Editing a minibinder against a bacterial dioxygenase

The target, a bacterial intradiol ring-cleavage dioxygenase: MRAWMLILFGLSLFGTPSLAQDYACPPTPEDEMGPFYRPGAAVRARVGSGYIVAGQVLSAGDCRPLAKARIEYWLTNEYGRYSHSHRGTIFSDGAGRYRFETNPPGHYTGRPPHIHLRISAPGHHTLVTQHYPKKGETRAEFDLVLRPSTPD

The starting design, a 90-residue minibinder: MSREERVREQVVRRLMRQLREAARNEALAEALAAREPGGYLFRYLVRRYGGADAPTPAAAAARITEESVRAVVDQLDLDELLWRLEQLQR

Predicted starting complex, target first:
């Protein structure tokens, strides 16, 4: 969630189109959570087969890996519906790496195929984003770059 | 009527009741929107179906129809419906 605001006067940093923060690597863009996030998904790296999402969790502040970041993911099942069987929780390893496997997401509601992700790590703002698989691919590298909570 | 259909109807009814109550009580509307984890569906409905020109969450809640609620709820399998019914009963 971004908060911008505007109001006018003075030497306002108002709406200065959000002072460009001096990040070492660009944060992953946020995307909508949607209505169906659910906490408490089982710890598991596989909820289907045929599509792999992998990458590194990094801090935007220094572009270094974040170990033990909590990654929650959810997507529709093969029938285009959300169920507990297509949600999972995983944690990044000592090098910040993560990997999970799902069914290939498809077009079920007229929207592009997508996988929701919510990532949290100490000292960082929670990232909510979506991954959009490309047709015909069986995997993607998708780095998750989180903003530090105390910007420098 | 199948068990899933019965539970789905309960979820729809409770969401509609929650929206009607929120429509007449601004403090309640704000409290529901702030709940974790139960507020995500309420916030989504308000944002998606409440109209961009609604001045408050309560005004937005007043505009949400049963048809709109069903469009969201129909995307859920039974286990998700049961979990959400439990959240709505608190």
């Amino acid at each position: 969630m971004r908060a911008w605001m505007l109001i006018l006067f003075g030497l306002s940093l108002f709406g200065t189109p959000s002072l460009a923060q001096d990040y070492a690597c660009p944060p992953t863009p946020e995307d909508e959570m949607g209505p169906f996030y659910r906490p408490g998904a089982a710890v598991r790296a596989r909820v289907g087969s045929g599509y792999i999402v992998a990458g590194q969790v990094l801090s935007a502040g220094d572009c270094r890996p974040l170990a033990k970041a909590r990654i929650e993911y959810w997507l529709t099942n093969e029938y285009g519906r959300y169920s507990h069987s297509h949600r999972g929780t995983i944690f990044s390893d000592g090098a910040g790496r993560y990997r999970f496997e799902t069914n290939p997401p498809g077009h079920y509601t007229g929207r592009p195929p997508h996988i929701h992700l919510r990532i949290s790590a100490p000292g960082h703002h929670t990232l909510v984003t979506q991954h959009y698989p490309k047709k015909g691919e069986t995997r993607a590298e998708f780095d998750l770059v989180l903003r530090p909570s105390t910007p420098d | 009527m199948s068990r899933e259909e019965r539970v789905r109807e309960q979820v729809v009814r409770r969401l509609m009741r929650q929206l009607r109550e929120a429509a007449r009580n601004e403090a309640l509307a704000e409290a529901l929107a702030a709940r974790e984890p139960g507020g995500y569906l309420f916030r989504y409905l308000v944002r998606r179906y409440g109209g961009a020109d609604a001045p408050t969450p309560a005004a937005a809640a007043a505009r949400i129809t049963e048809e709109s609620v069903r469009a969201v709820v129909d995307q859920l399998d039974l286990d998700e419906l049961l979990w959400r019914l439990e959240q709505l009963q608190r």

The site is mostly loop. One stretch of the target, Glu32 to Pro39, displays hydrophobic Met33, Pro35, Phe36 and Tyr37 beside charged Arg38. Another runs from Arg81 to His84, with Arg87 on a nearby strand. The binder meets them mainly with helices 3, 5 and 6 and the loop joining the last two.

All structures and binding outcomes here are computed predictions, not measurements. Each step edits the binder and is compared with the running best, initially the starting design.

1. What does L76F + E80P do? Prediction: the variant scores far below the running best. Binder Leu76 rests against target Phe36, while Glu80 in helix 6 forms salt bridges with target Arg38 and Arg87. Proline removes that charge and may distort the helix, but no reliable pose emerges to separate the edits.

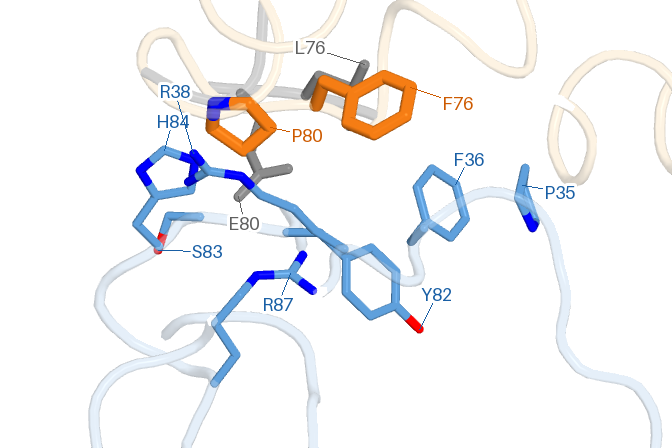
E80P and L76F near target Phe36, Arg38 and Arg87, with old side chains gray, new ones orange and target residues blue. Here and below, any dashes link polar atoms that lie close in one sampled model; some don't hold up in repeat predictions, and the text doesn't count them.

2. How does L76T + D77N fare? Prediction: binding is much less likely, and the model cannot place the binder with confidence. In this binder loop, threonine offers target Phe36 less hydrophobic surface, and asparagine lacks the charge that pairs Asp77 with target Arg81. Either could matter.

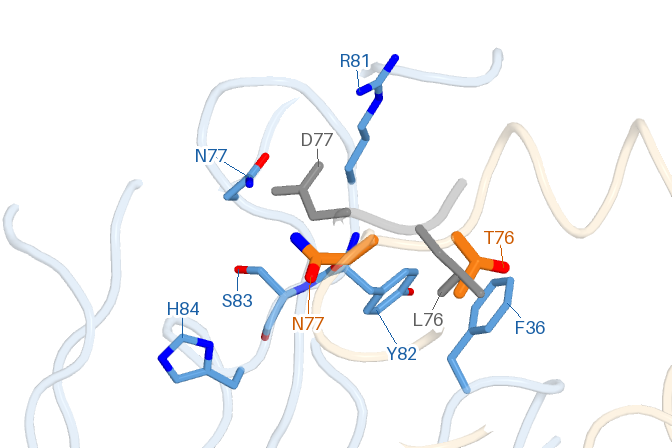
D77N and L76T laid onto the earlier pose, near target Phe36, Asn77 and Arg81.

3. What comes of W83F + R84F? Prediction: affinity is far lower. In helix 6, Trp83 covers target Arg38 and Pro39, and Arg84 hydrogen-bonds to the backbone of target Phe36. Phenylalanine is smaller than tryptophan and cannot make arginine's bond, though the uncertain pose leaves the cause open.

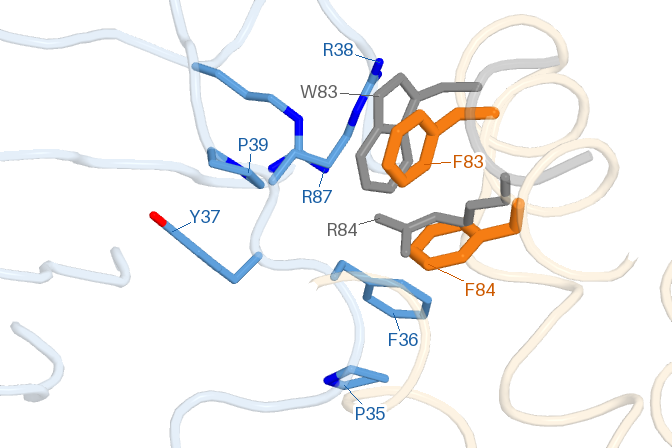
R84F and W83F near target Phe36, Arg38 and Pro39.

4. And Y40F + D77Y? Prediction: the modelled interaction gets weaker. Phe40 in helix 3 keeps tyrosine's contacts with target Met33 and Tyr37. Binder Tyr77 retains the hydrogen bonds to target Asn77 and Tyr82 but loses the salt bridge to Arg81, a plausible cost that is not tested alone.

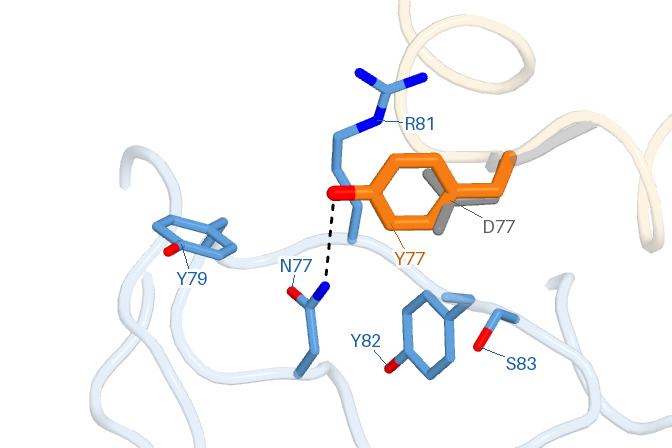
D77Y near target Asn77, Arg81, Tyr82 and Ser83.

5. Where does L76F + E80Y land? Prediction: far below the running best, without a dependable pose. Tyrosine puts a bulky neutral ring where an acid meets target Arg38 and Arg87. As in step 1, the larger Phe76 beside target Phe36 may share the blame.

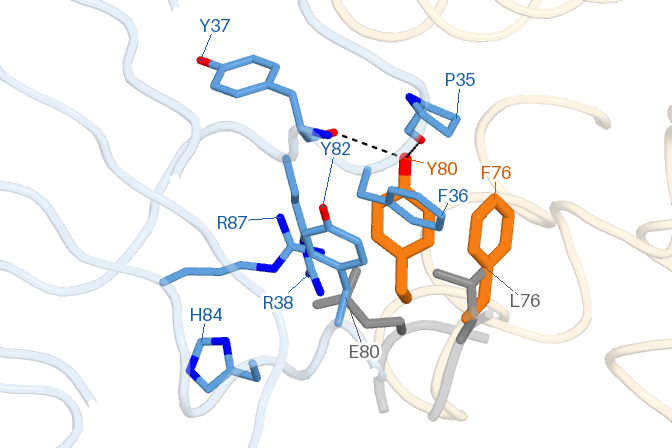
E80Y and L76F near target Phe36, Arg38 and Arg87.

6. What happens with Y40W + D79S + W83E? Prediction: the interaction becomes much weaker, and no arrangement is convincing. The edits enlarge the ring against target Met33 and Tyr37, remove an acid beside target His84, and strip the aromatic cover from target Arg38 and Pro39. Their effects cannot be separated.

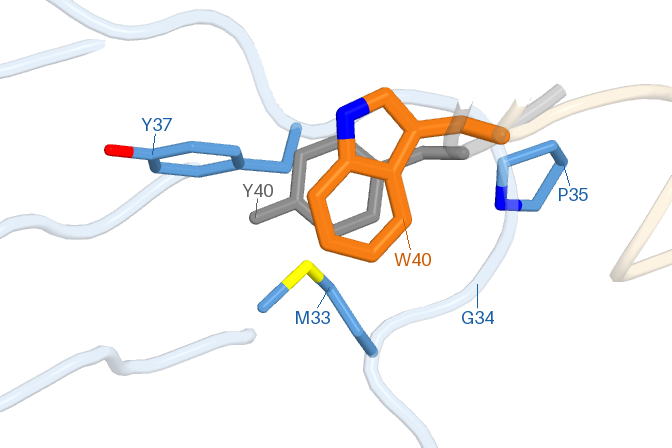
Y40W near target Met33, Gly34, Pro35 and Tyr37.

7. What about R3E + A34R + E80D? Prediction: affinity is about the same, so the running best stays. Binder positions 3 and 34 make no lasting contact with the target, before or after. The shorter Asp80 still pairs with target Arg38 and Arg87, though it loses glutamate's hydrogen bond to the target's His84 backbone.

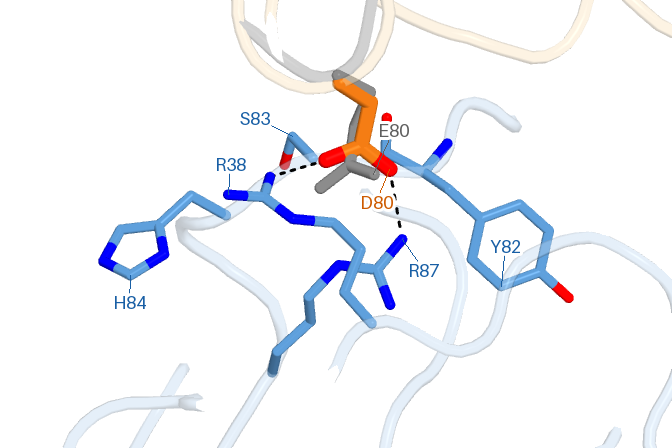
E80D near target Arg38, His84 and Arg87.

8. How does Y40V + E80Y compare? Prediction: it scores far lower. Binder Val40 leaves target Met33 and Tyr37 and only grazes Pro35. Binder Tyr80 gives up the salt bridges and instead contacts target Phe36 and the Pro35 backbone. Other contacts reshuffle, and a new pairing of binder Arg47 with target Glu32 evidently does not compensate.

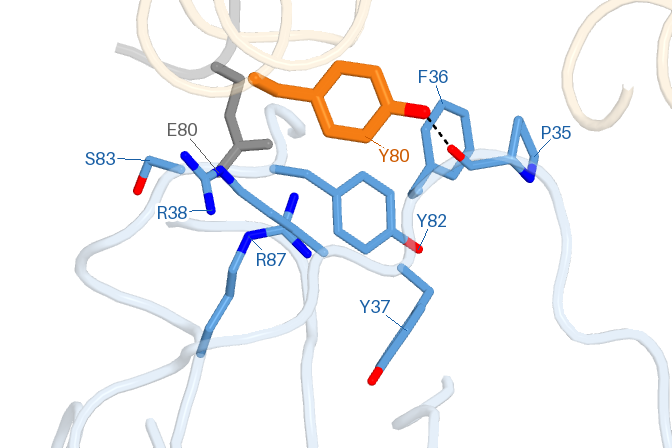
E80Y near target Pro35, Phe36, Arg38 and Arg87.

9. What does W83Y do alone? Prediction: the chance of binding hardly changes, and the edit is not kept. Binder Tyr83 still lies against target Arg38 but no longer reaches Pro39, suggesting that the Pro39 contact is dispensable here.

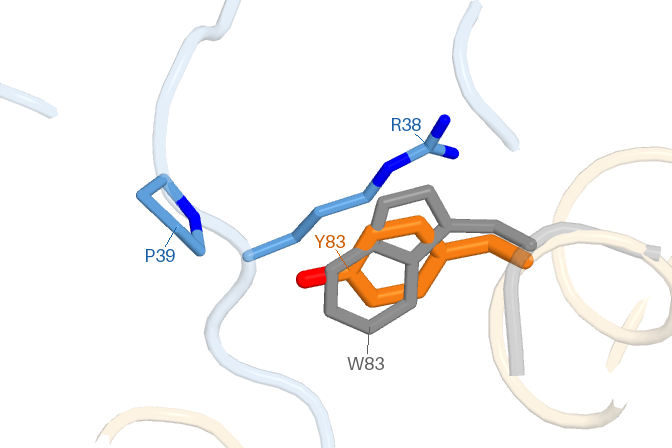
W83Y beside target Arg38 and Pro39.

10. And D79E + W83Y together? Prediction: the modelled interaction gets stronger, and this becomes the running best. Binder Asp79 touches target Ser83 and bonds to the His84 backbone. The longer Glu79 trades those contacts for a salt bridge with target Arg38, while staying against His84. Since W83Y alone is neutral, the extra reach probably explains the gain, at least alongside Tyr83.

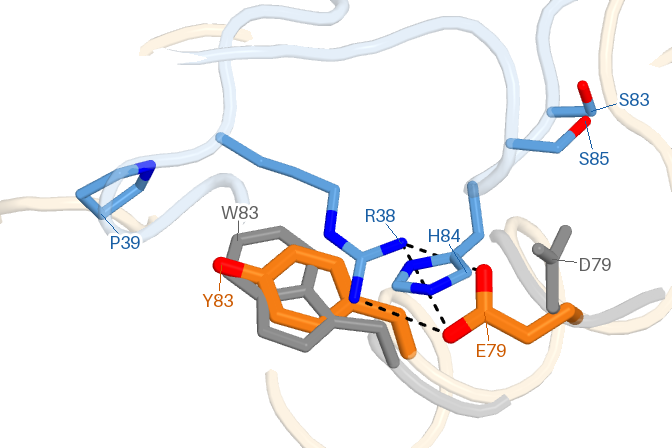
D79E and W83Y near target Arg38, Pro39 and His84.

11. What does E80D do on this background? Prediction: affinity is far lower. Binder Asp80 keeps its salt bridges but loses the packing against target Arg38 and Tyr82 and the bond to the His84 backbone, and the pose shifts. The same swap is tolerated in step 7, so the need for glutamate's length seems to depend on the surrounding residues.

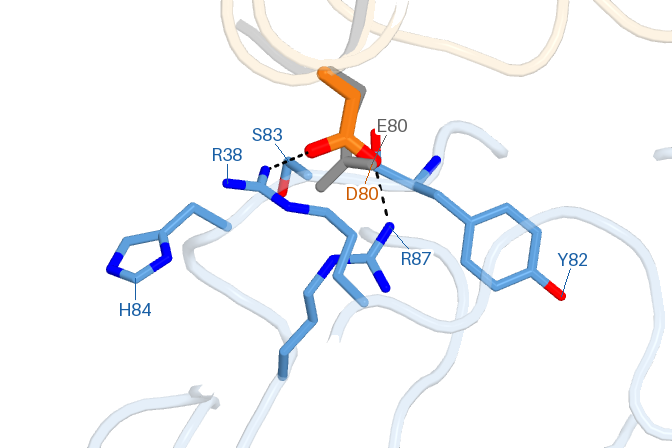
E80D near target Arg38, Tyr82, His84 and Arg87.

12. How about D74E + E79G + E80D? Prediction: the variant is much less likely to bind. Binder position 74 only brushes target Arg81 with either acid. Gly79 forfeits the salt bridge to target Arg38, and Asp80 sheds the same contacts as in step 11. E80D alone causes a large drop, so glycine's share is unclear.

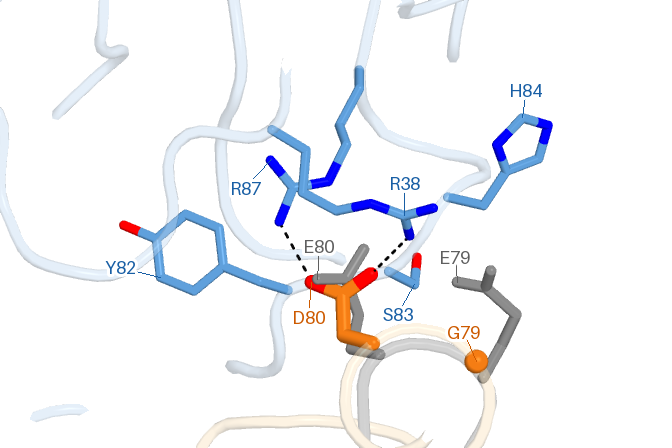
E80D and E79G near target Arg38, His84 and Arg87.

13. What follows from L82R? Prediction: it scores level with the running best and is not adopted. Although it sits in helix 6, binder position 82 has no persistent target contact with either side chain. A backbone hydrogen bond appears between binder Leu76 and target Arg81, to no evident benefit.

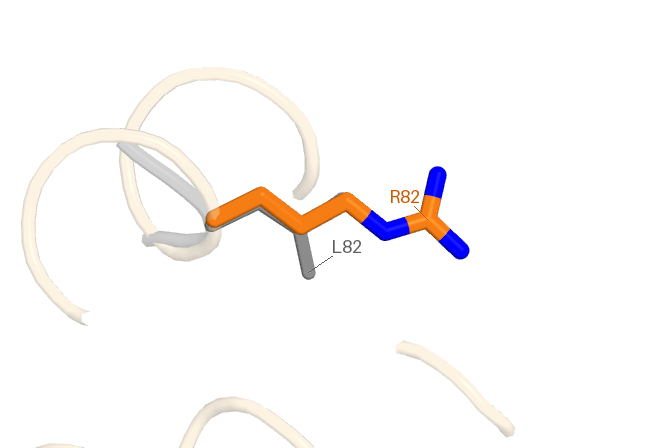
L82R, with no target residue close enough to be drawn.

14. What is the effect of Y40R + R47K + R84N? Prediction: affinity is lower. Binder Arg40 exchanges ring packing on target Met33 and Tyr37 for a hydrogen bond to the Tyr37 backbone. Lys47 preserves the salt bridge to target Glu32, while Asn84 loses touch with target Phe36 and Arg38. Lost packing at 40, 84 or both is the likely cost.

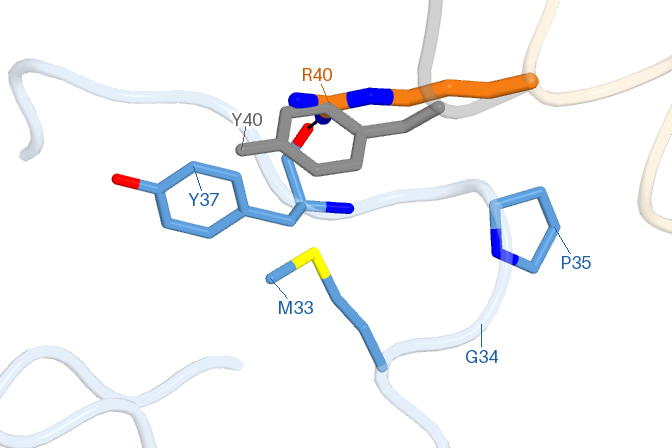
Y40R near target Met33, Pro35 and Tyr37.

15. How does L41M + R48H + R84F turn out? Prediction: it scores above the running best and replaces it. In helix 3, Met41 settles against target Pro35 and Phe36, where leucine only skims Pro35, and His48 adds a hydrogen bond to target Glu32. Binder Phe84 loses arginine's bond to the target's Phe36 backbone but still packs against Phe36 and Arg38, without a positive charge near Arg38 and Arg87. Any of these could help. R84F also appears in step 3, so its value may depend on its company.

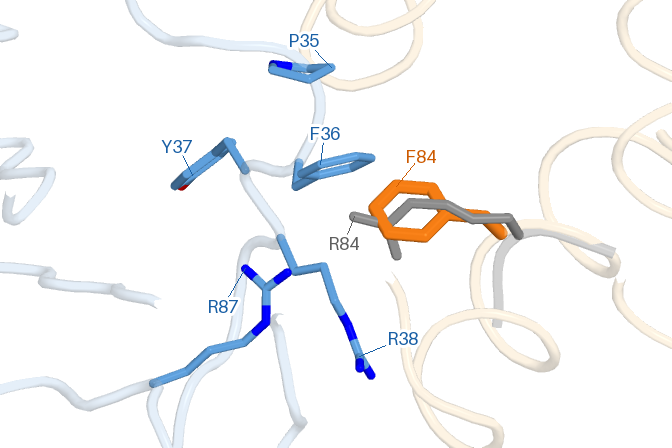
R84F near target Phe36, Arg38 and Arg87.

16. What does R8H change? Prediction: binding is more likely, and the edit joins the running best. Arg8 in helix 1 sits near the equally positive target Arg81, whereas the mostly neutral His8 makes no steady contact. Relief of repulsion is a reasonable inference, though binder Glu80 also gains packing against target Arg38.

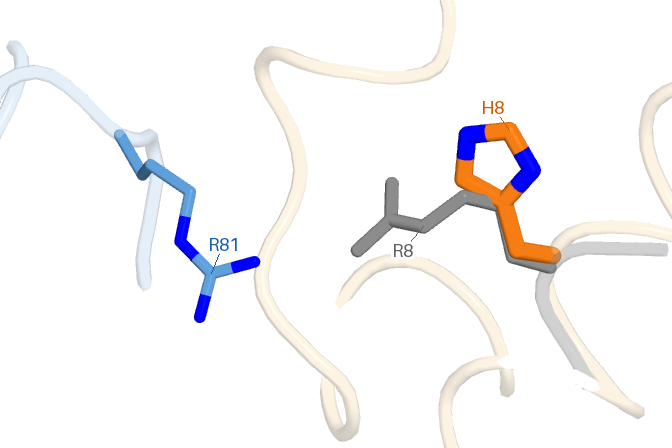
R8H near target Arg81.

17. What about E4D + E79L + E80R? Prediction: the interaction is far weaker, with no trustworthy pose. Binder Glu4 pairs with target Arg81, and aspartate shortens its reach. Leu79 removes an acid from target Arg38, while Arg80 would bring positive charge toward Arg38 and Arg87. That reversal is a natural suspect, but it is not isolated.

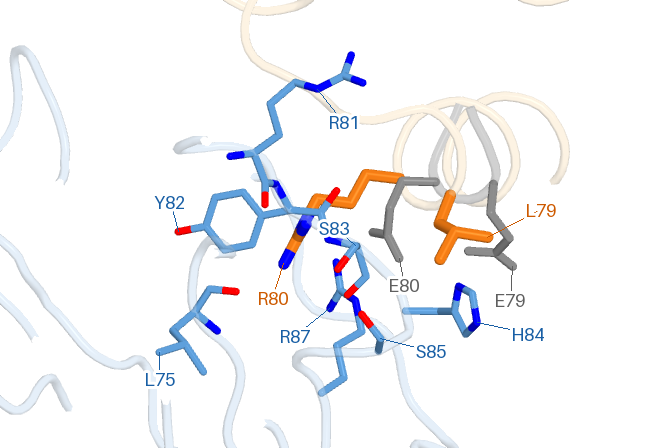
E80R and E79L laid onto the earlier pose, near target Tyr82, His84 and Arg87.

18. How does Y83F fare? Prediction: affinity is lower, so Tyr83 stays. Both rings lie against target Arg38, and elsewhere binder Arg47 loses its packing against target Glu32. Only a hydroxyl is removed, and the contacts do not clearly explain why it matters.

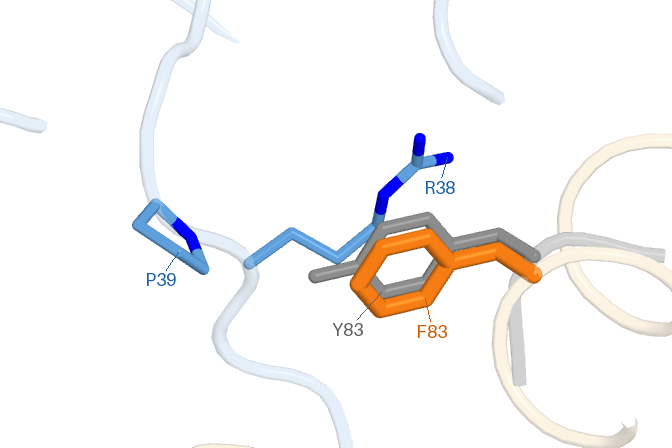
Y83F beside target Arg38 and Pro39.

The overall best is the design from step 16, carrying R8H + L41M + R48H + D79E + W83Y + R84F. It has a confidently modelled interface and a much higher predicted affinity than the start.

Its sequence: MSREERVHEQVVRRLMRQLREAARNEALAEALAAREPGGYMFRYLVRHYGGADAPTPAAAAARITEESVRAVVDQLDLEELLYFLEQLQR

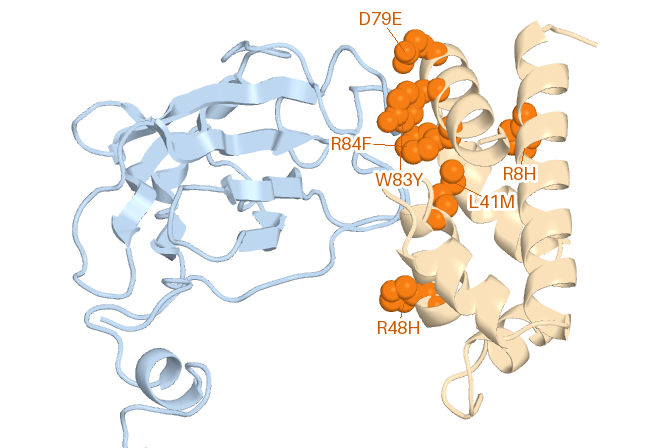
The final complex, with the target pale blue, the binder pale orange and side chains that differ from the start as orange spheres.

So what does this target want? The predictions favor acids facing its arginines: binder Glu79 against Arg38, and Glu80 against Arg38 and Arg87. Every variant without an acid at 80 fares far worse, though each carries other edits, and even aspartate is costly once Glu79 and Tyr83 are present. Near target Arg81, the favored design has Glu4 and a histidine in place of Arg8.

The predictions also favor hydrophobic cover for the target's Met33 to Tyr37 stretch, supplied by binder Tyr40, Met41, Tyr44, Val72, Leu76 and Phe84, though none is tested alone. Tyrosine is preferred to phenylalanine at 83, against target Arg38. Binder Arg47 and His48 give target Glu32 polar partners, while Gln75 and Asp77 bond backbone to backbone with target Tyr82. By the model, the things to avoid are positive charge near the target's arginines, shortened or missing acids at 79 and 80, and edits that give up the packing at 40, 76 or 84.